The target is an AsnC family transcriptional regulator from Rhodobacterales.

Target sequence: MSTCLFIQIRCKPGTTYKVAEDIARREIHSEMYSTSGDYDLLMKLYVPSDEDVGKYVNDNLLVVKGIERSLTTMTYKVF

Starting antibody Fv, numbered sequentially along each chain: VH: EVQLVESGGGLVQPGGSLRLSCAASGYRLETHWNNWVRQAPGKGLEWVGRIHPILGRTQYSGKFKGRFTISADTSKNTAYLQMNSLRAEDTAVYYCARNNTESDGGGLVWGQGTLVTVSS VL: DIQMTQSPSSLSASVGDRVTITCRSSQSLVDPFGFTFLEWYQQKPGKAPKLLIYKVSDLQSGVPSRFSGSGSGTDFTLTISSLQPEDFATYYCFQYSSDSRTFGQGTKVEIK

Modelled complex:
Amino acid sequence: MSTCLFIQIRCKPGTTYKVAEDIARREIHSEMYSTSGDYDLLMKLYVPSDEDVGKYVNDNLLVVKGIERSLTTMTYKVF
Amino acid sequence: EVQLVESGGGLVQPGGSLRLSCAASGYRLETHWNNWVRQAPGKGLEWVGRIHPILGRTQYSGKFKGRFTISADTSKNTAYLQMNSLRAEDTAVYYCARNNTESDGGGLVWGQGTLVTVSS
Amino acid sequence: DIQMTQSPSSLSASVGDRVTITCRSSQSLVDPFGFTFLEWYQQKPGKAPKLLIYKVSDLQSGVPSRFSGSGSGTDFTLTISSLQPEDFATYYCFQYSSDSRTFGQGTKVEIK
Repeated sequence: MSTCLFIQIRCKPGTTYKVAEDIARREIHSEMYSTSGDYDLLMKLYVPSDEDVGKYVNDNLLVVKGIERSLTTMTYKVF
Repeated sequence: EVQLVESGGGLVQPGGSLRLSCAASGYRLETHWNNWVRQAPGKGLEWVGRIHPILGRTQYSGKFKGRFTISADTSKNTAYLQMNSLRAEDTAVYYCARNNTESDGGGLVWGQGTLVTVSS
Repeated sequence: DIQMTQSPSSLSASVGDRVTITCRSSQSLVDPFGFTFLEWYQQKPGKAPKLLIYKVSDLQSGVPSRFSGSGSGTDFTLTISSLQPEDFATYYCFQYSSDSRTFGQGTKVEIK
């Protein structure tokens, strides 16, 4: 069983392209987009339903330089 | 600590089959692309293919005519390379590797390799 | 699959020499987002490859600054500014800007 996550990422000013590049080479996401508003990037990825999501994000995403903050949204049901 | 350990190599006759294993530790194998790369003695590196278990995706180099199949068993945290109809030119050290995701750096995190020898 | 052709296949050089190795792809390595994922690896006999350069020109931690990478599109270069005794090895370029991954055939750097 897997859980779909959406992660919004706010980057330090002027770093969005570099942050996106550093995330892209890790190949952990299924989709990633640049966005307007309070966040700069939106990514979609999947983890096992029993995964410690906070630890996963910390270990595999927040190591990327230039990320100011992130917001993880867990999903429950697909309609 | 992330580690990858290949096993299952050995001597096999032409036309034979062999299954290699890549046991992962320090991370959940199903959340990453896991690669197989081979190197014949005295020759260069050759990418074989990769699997992303939770996405259910597998990709192969176009150089292999469907003789090799990549799979994973998430309950054992292990990826596999099934090799059939083996030929002498398949003699190589086989490595498993995955993308570096847990540090700022790049590249692949490699296992130590396992030797497959195909000969009479 | 994208073909990666390295030049030269081998070279002989002395300690202190400037060494240049080229890698040419059969098509542009610039993906739809403008990214180029091209790496350089060093390999010594009996060892797994060691990463030197990623993202064309970024130096991996712990790699001496005499190594540098450059290039764009289809043409890429690894430069060793002053060759040292520990640099005699085989070097590979590696691309992953597409679904398939491709190594160059390798360049062996030998002592003169």

Every structure and effect on binding reported here comes from computation rather than experiment.

## Round 1: heavy 33, 100 and 103, light 96

Carrying heavy Trp33Thr, Asn100Ser and Ser103Pro with light Tyr96Phe, the antibody is probably a stronger binder than the starting design. In CDR-H1, heavy Thr33 keeps the tryptophan's contact with target Glu27 and adds a hydrogen bond to it. In CDR-H3, heavy Pro103 trades a backbone hydrogen bond to target Arg26 for nonpolar contact with target Val63, while heavy position 100 stays peripheral. Light Phe96 lies against target Arg25, as the tyrosine does.

Nearby hydrogen bonds also rearrange, and no single mutation can take the credit. All four are carried forward in the incumbent, the best design so far.

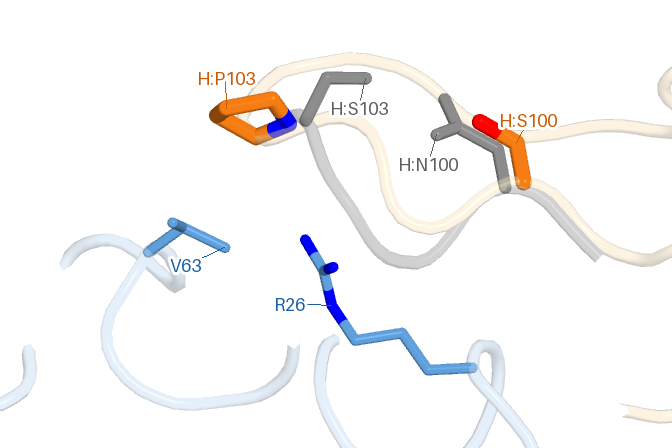
Heavy Ser103Pro and Asn100Ser near target Arg26 and Val63, with old side chains gray, new ones orange and target residues blue. Dashes in these pictures mark polar contacts in a single prediction; some don't hold up in repeat predictions, and the text doesn't count them.

## Round 2: heavy 33, light 34, 58 and 101

Adding heavy Thr33Ser and light Gly34Asp, Asp58Asn and Arg101Phe to the incumbent should make binding weaker. Heavy Ser33 still hydrogen-bonds to target Glu27 but no longer packs against it, and light Phe101 gives up a salt bridge to the same residue. Light Asp34 loses the glycine's backbone hydrogen bond to target Tyr17, and light Asn58 loses a marginal contact with target Lys18. Poorer engagement of the glutamate may contribute, although the effects are not separated here.

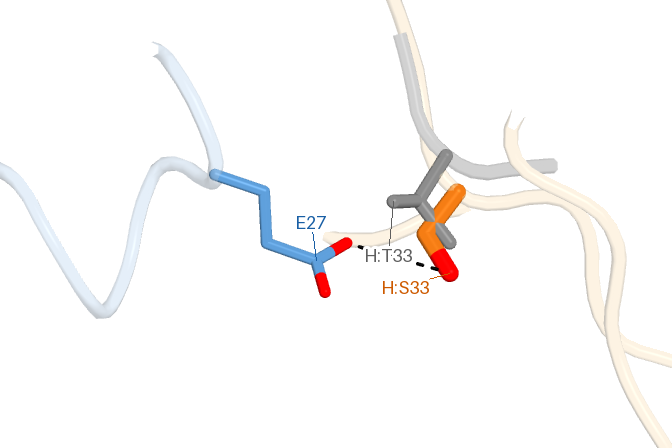
Heavy Thr33Ser beside target Glu27.

## Round 3: light 54

With light Tyr54Glu, the modelled complex appears less stable than the incumbent's. This framework tyrosine rests against target Arg25, and glutamate keeps that contact while adding a salt bridge. However, packing is lost between light Lys55 and target Arg25, and between heavy Thr101 and target Arg26. In this background, the new charge pair may not repay the disturbance around it.

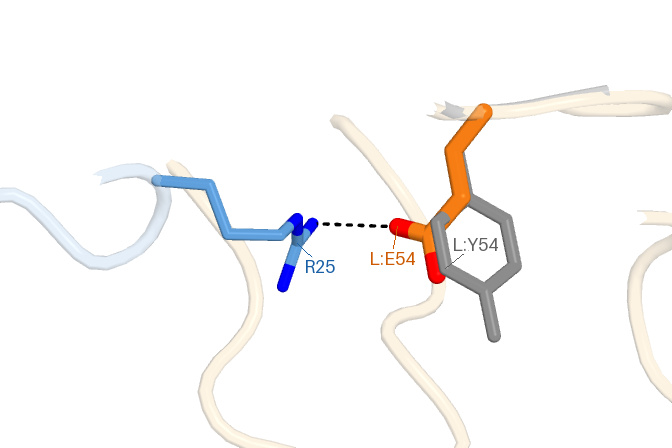
Light Tyr54Glu beside target Arg25.

## Round 4: heavy 31

As a result of heavy Thr31Ala, predicted affinity is essentially neither gained nor lost. Alanine preserves this CDR-H1 position's packing against target Pro48 and Tyr56, and its backbone hydrogen-bonds to the latter. Heavy Arg28 gains a salt bridge to target Glu51, while the losses include a hydrogen bond from heavy His32 to target Asn60. The threonine hydroxyl seems dispensable, and the incumbent stands.

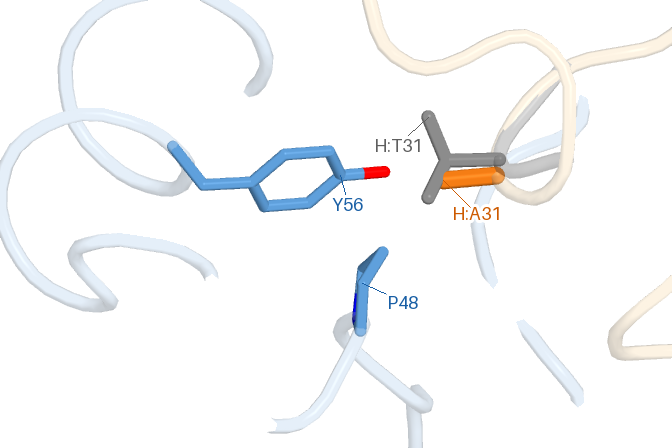
Heavy Thr31Ala with target Pro48 and Tyr56.

## Round 5: light 101

Carrying light Arg101Phe alone, the antibody is probably a far weaker binder than the incumbent. The CDR-L3 arginine forms a salt bridge with target Glu27, whereas phenylalanine only grazes it. No other contact changes, which suggests that the carboxylate needs a positive partner here and that a neutral ring cannot substitute.

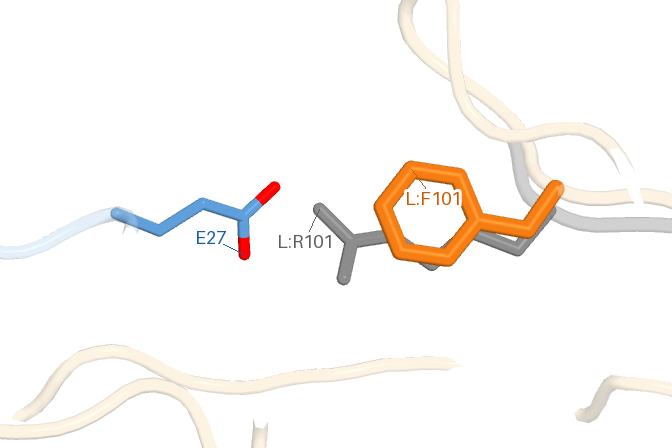
Light Arg101Phe beside target Glu27.

## Round 6: light 35

Adding light Phe35Tyr to the incumbent should make binding much weaker. The CDR-L1 phenylalanine lies along a target helix, contacting Tyr17, Ala20, Glu21 and Ala24. The variant cannot be placed reliably on the target, so its contacts are unknown. One possibility is that this close fit leaves neither room nor a polar partner for the added hydroxyl.

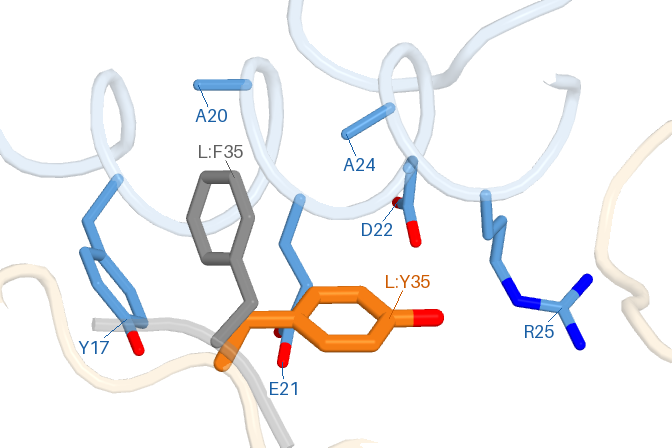
Light Phe35Tyr laid onto the incumbent's pose, with target Tyr17, Ala20, Glu21, Asp22, Ala24 and Arg25.

## Round 7: heavy 99

With heavy Asn99Glu, the computed complex appears far less stable than the incumbent's. The CDR-H3 asparagine hydrogen-bonds to target Glu27 and to the backbone of target Arg25. No dependable structure emerges for the variant, but the chemistry offers a likely reason: glutamate removes the amide's hydrogen-bond donor and brings negative charge next to the target's carboxylate.

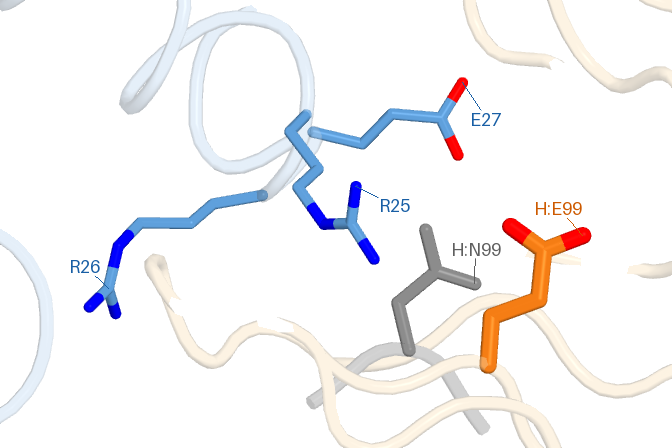
Heavy Asn99Glu with target Arg25, Arg26 and Glu27.

## Round 8: light 33

As a result of light Phe33Val, much predicted affinity is lost. This CDR-L1 phenylalanine only brushes target Tyr17, and the variant's binding geometry is uncertain. The contacts do not explain so large an effect, though a small, β-branched residue might support the loop's shape less well than an aromatic one.

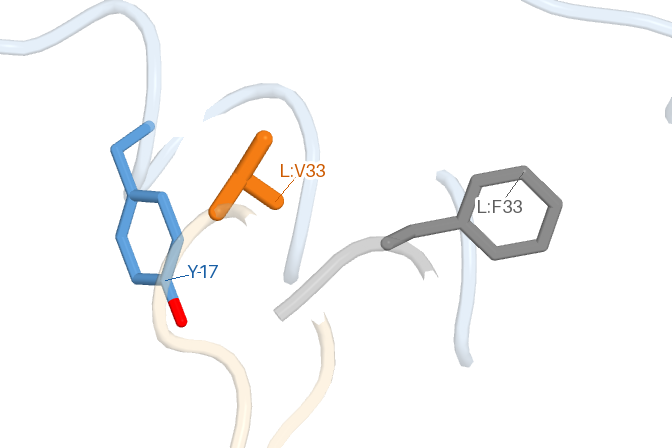
Light Phe33Val superimposed on the incumbent's pose, near target Tyr17.

## Round 9: heavy 31

Carrying heavy Thr31Ile, the antibody probably binds about as well as the incumbent, which is retained. Like threonine and alanine, isoleucine packs against target Pro48 and Tyr56. The salt bridge from heavy Arg28 to target Glu51 appears again, while other heavy-chain contacts with target Arg25, Tyr46 and Asn60 drop away. The position seems tolerant of both smaller and larger side chains.

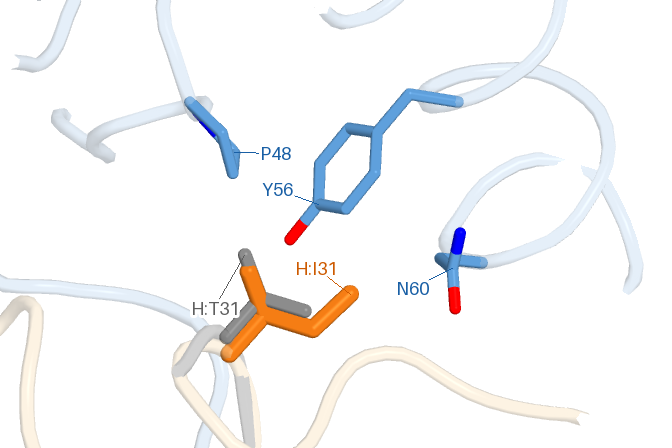
Heavy Thr31Ile with target Pro48, Tyr56 and Asn60.

## Round 10: heavy 54

Adding heavy Ile54Thr to the incumbent is expected to weaken binding. The CDR-H2 isoleucine covers Ser2, Tyr46, Val47 and Pro48 on the target's strands, but threonine reaches only Tyr46. Heavy His52 and Asn99 also lose hydrogen bonds to the target backbone, although heavy Arg57 gains one. A smaller, more polar side chain seems a poorer match for this largely hydrophobic patch.

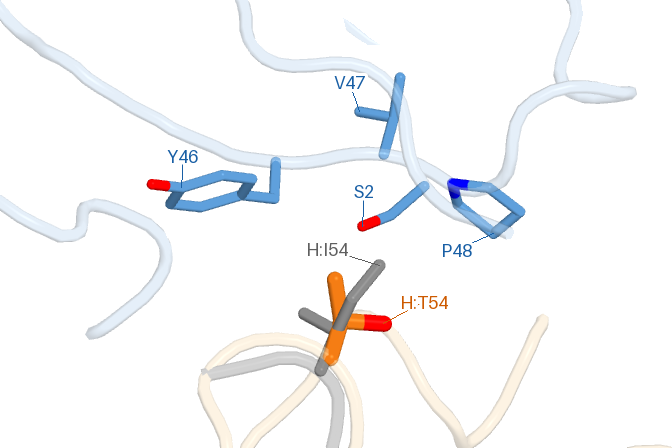
Heavy Ile54Thr with target Ser2, Tyr46, Val47 and Pro48.

## Round 11: light 55

With light Lys55Gln, the modelled complex appears about as stable as the incumbent's. This CDR-L2 mutation removes a salt bridge to target Asp22, but also a positive charge close to target Lys18. Glutamine keeps the packing against target Glu21 and Arg25 and hydrogen-bonds to both, while some heavy-chain contacts lapse. Gains and losses plausibly cancel, and lysine stays.

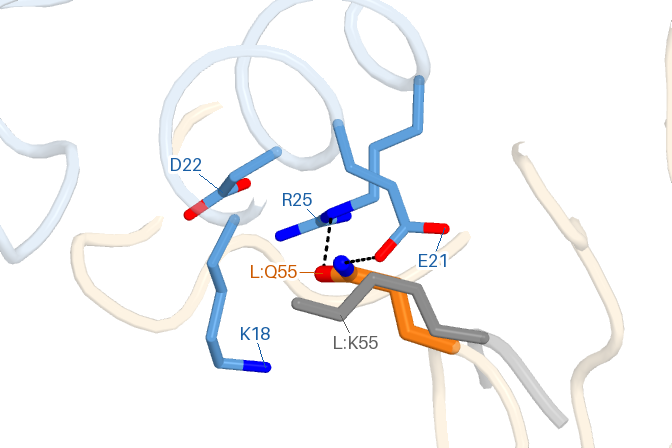
Light Lys55Gln among target Lys18, Glu21, Asp22 and Arg25.

## Round 12: heavy 58

As a result of heavy Thr58Ile, predicted affinity toward the target is gained. Neither residue at this CDR-H2 position makes a persistent contact with the target, and no other contact is seen to change, so the interface offers no explanation. An indirect effect on the loop is possible. This variant becomes the incumbent.

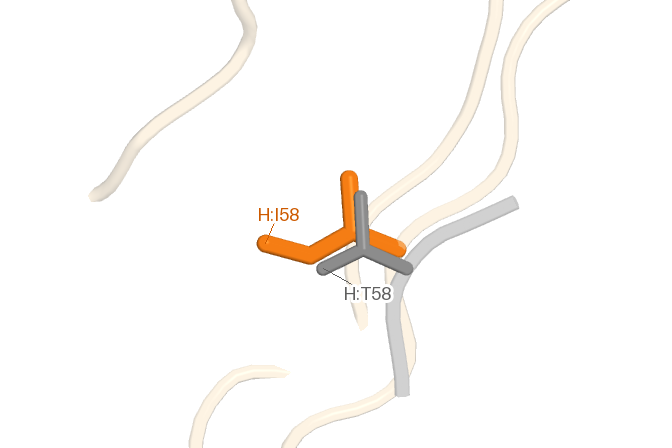
Heavy Thr58Ile, with no target residue close enough to be drawn.

## Round 13: light 101

Carrying light Arg101Lys, the antibody is probably a stronger binder than the incumbent. Unlike phenylalanine, lysine preserves the salt bridge to target Glu27. The surroundings of that glutamate adjust: heavy Thr33 moves its hydrogen bond to the glutamate's backbone, heavy His52 loses its bond there, and heavy Asn99 now packs against the residue. Lysine may supply the needed charge with a smaller end group that lets these neighbours fit better. The mutation is carried forward.

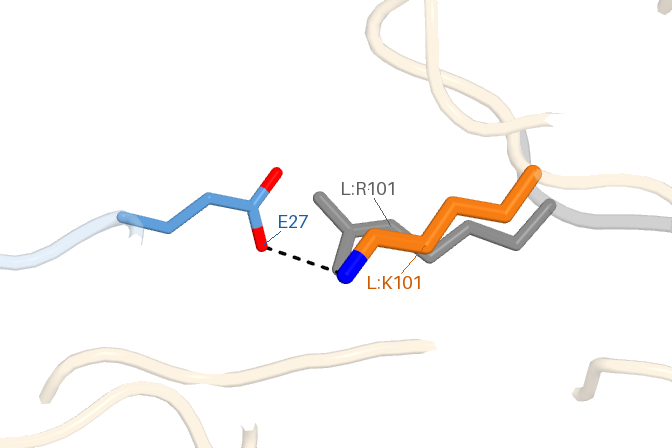
Light Arg101Lys beside target Glu27.

## Round 14: light 54

Adding light Tyr54Glu to the updated incumbent should make little difference to binding. A salt bridge to target Arg25 replaces the tyrosine's packing, and light Lys55 again stops packing against that arginine. Backbone hydrogen bonding to it shifts from heavy Gly105 to heavy Ser100 and Gly107, which may compensate. The contrast with round 3 suggests that the mutation's effect depends on its background. Tyrosine is kept.

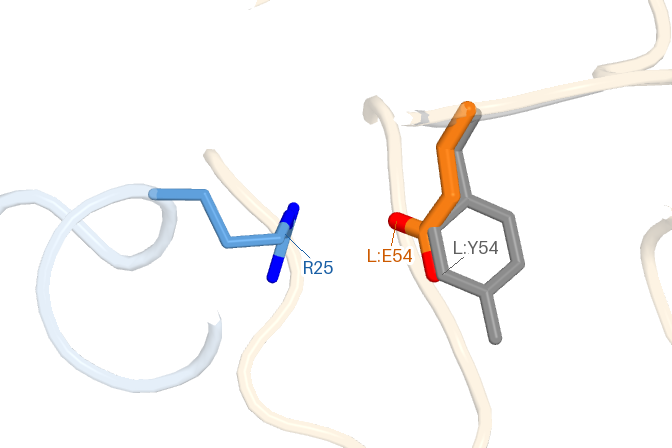
Light Tyr54Glu next to target Arg25.

## Round 15: light 54

With light Tyr54His, the predicted complex appears roughly as stable as the incumbent's. Histidine holds no lasting contact with the target, and light Lys55 also loses its packing against target Arg25. As in round 14, the backbones of heavy Ser100 and Gly107 engage the arginine, so CDR-H3 may offer it an alternative resting place. The incumbent is unchanged.

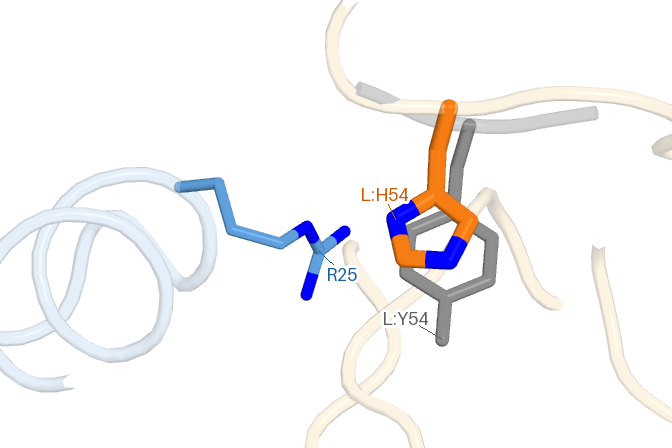
Light Tyr54His near target Arg25.

## Round 16: light 36

As a result of light Thr36His, computed affinity shows no clear gain or loss. The CDR-L1 threonine scarcely reaches target Glu21, whereas histidine hydrogen-bonds to it through both backbone and side chain. Light Glu39 also gains a salt bridge to target Arg25. These polar contacts may only repay the cost of shedding water, and the mutation is not adopted.

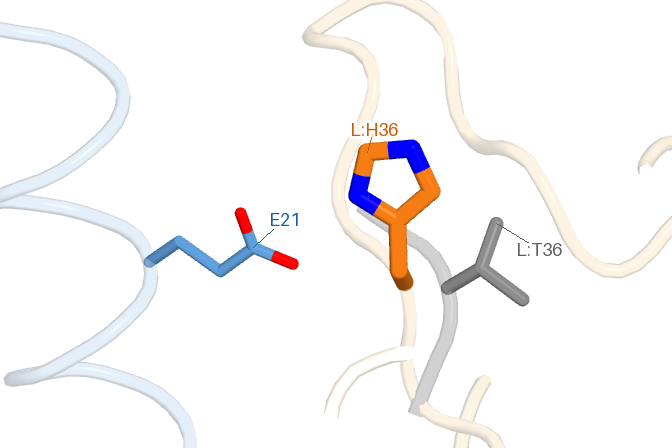
Light Thr36His beside target Glu21.

## Round 17: light 33

Carrying light Phe33Trp, the antibody probably binds much as the incumbent does. In the current incumbent, light Phe33 makes a backbone hydrogen bond to target Tyr17, which tryptophan reduces to a glancing contact. Set against valine in round 8, the result suggests that aromatic bulk matters more here than that bond. Phenylalanine remains.

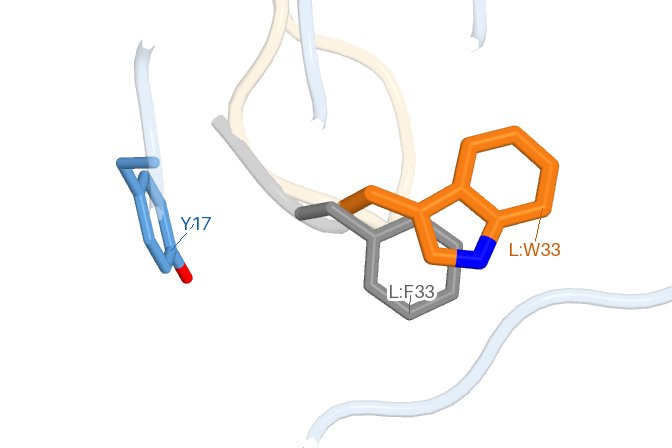
Light Phe33Trp near target Tyr17.

## Round 18: heavy 50 and 55, light 37 and 96

Adding heavy Arg50Asn and Leu55Ser with light Phe37Lys and Phe96Tyr to the incumbent should make binding weaker. In CDR-H2, heavy Asn50 forfeits a salt bridge to target Glu27, and heavy Ser55 loses the leucine's packing against target Ser30 and Tyr46. In CDR-L1, light Lys37 gives up the ring's contacts with target Glu21, Ala24 and Arg25. Light Tyr96, a reversion, still lies against target Arg25.

New salt bridges elsewhere apparently fail to offset the lost charge pair and packing, though the cost cannot be assigned to any one mutation. None is kept.

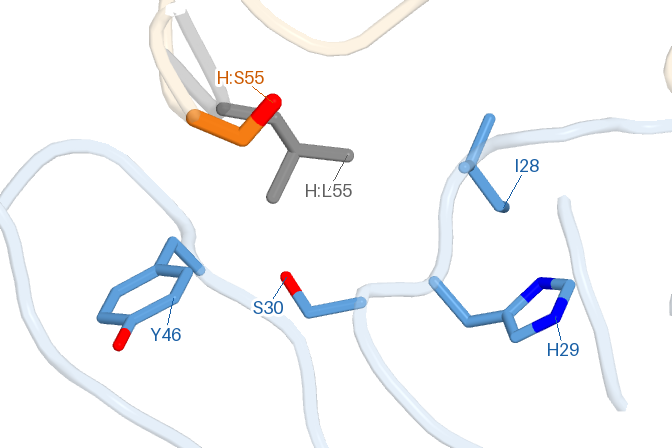
Heavy Leu55Ser with target Ile28, His29, Ser30 and Tyr46.

## Final design and target preferences

The best design overall is the incumbent from round 13, predicted to bind far more strongly than the starting antibody through a confidently modelled interface. It carries heavy Trp33Thr, Thr58Ile, Asn100Ser and Ser103Pro, with light Tyr96Phe and Arg101Lys.

Final sequence: VH: EVQLVESGGGLVQPGGSLRLSCAASGYRLETHTNNWVRQAPGKGLEWVGRIHPILGRIQYSGKFKGRFTISADTSKNTAYLQMNSLRAEDTAVYYCARNSTEPDGGGLVWGQGTLVTVSS VL: DIQMTQSPSSLSASVGDRVTITCRSSQSLVDPFGFTFLEWYQQKPGKAPKLLIYKVSDLQSGVPSRFSGSGSGTDFTLTISSLQPEDFATYYCFQFSSDSKTFGQGTKVEIK

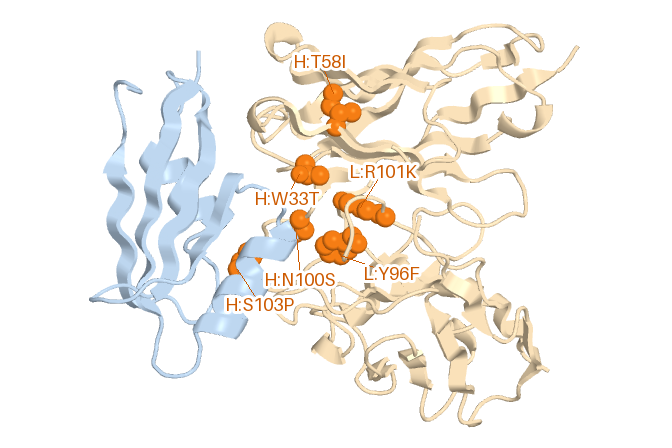
The final complex, with the target pale blue, the antibody pale orange and side chains that differ from the start as orange spheres.

The predictions favor surrounding target Glu27 with positive charges and hydrogen-bond donors: lysine ahead of arginine at light 101, together with heavy Arg50, Thr33 and Asn99. They also favor nonpolar coverage of two target surfaces. Light Phe35 and Phe37 lie on the target helix from Tyr17 to Arg25, with an aromatic residue preferred at light 33, while heavy Ile54 and Leu55 cover the strands around target Tyr46. Isoleucine is preferred at heavy 58 despite making no steady contact. Support for heavy Thr33, Arg50 and Leu55 and light Phe37 comes only from contacts and combined mutations.

The predictions disfavor a neutral ring at light 101, an acid at heavy 99, an added hydroxyl at light 35, valine at light 33 and a smaller polar residue at heavy 54. Heavy 31 and light 36 and 55 tolerate the substitutions tried, as does light 54 in the final background, but new polar contacts to target Glu21 and Arg25 bring no predicted gain by themselves.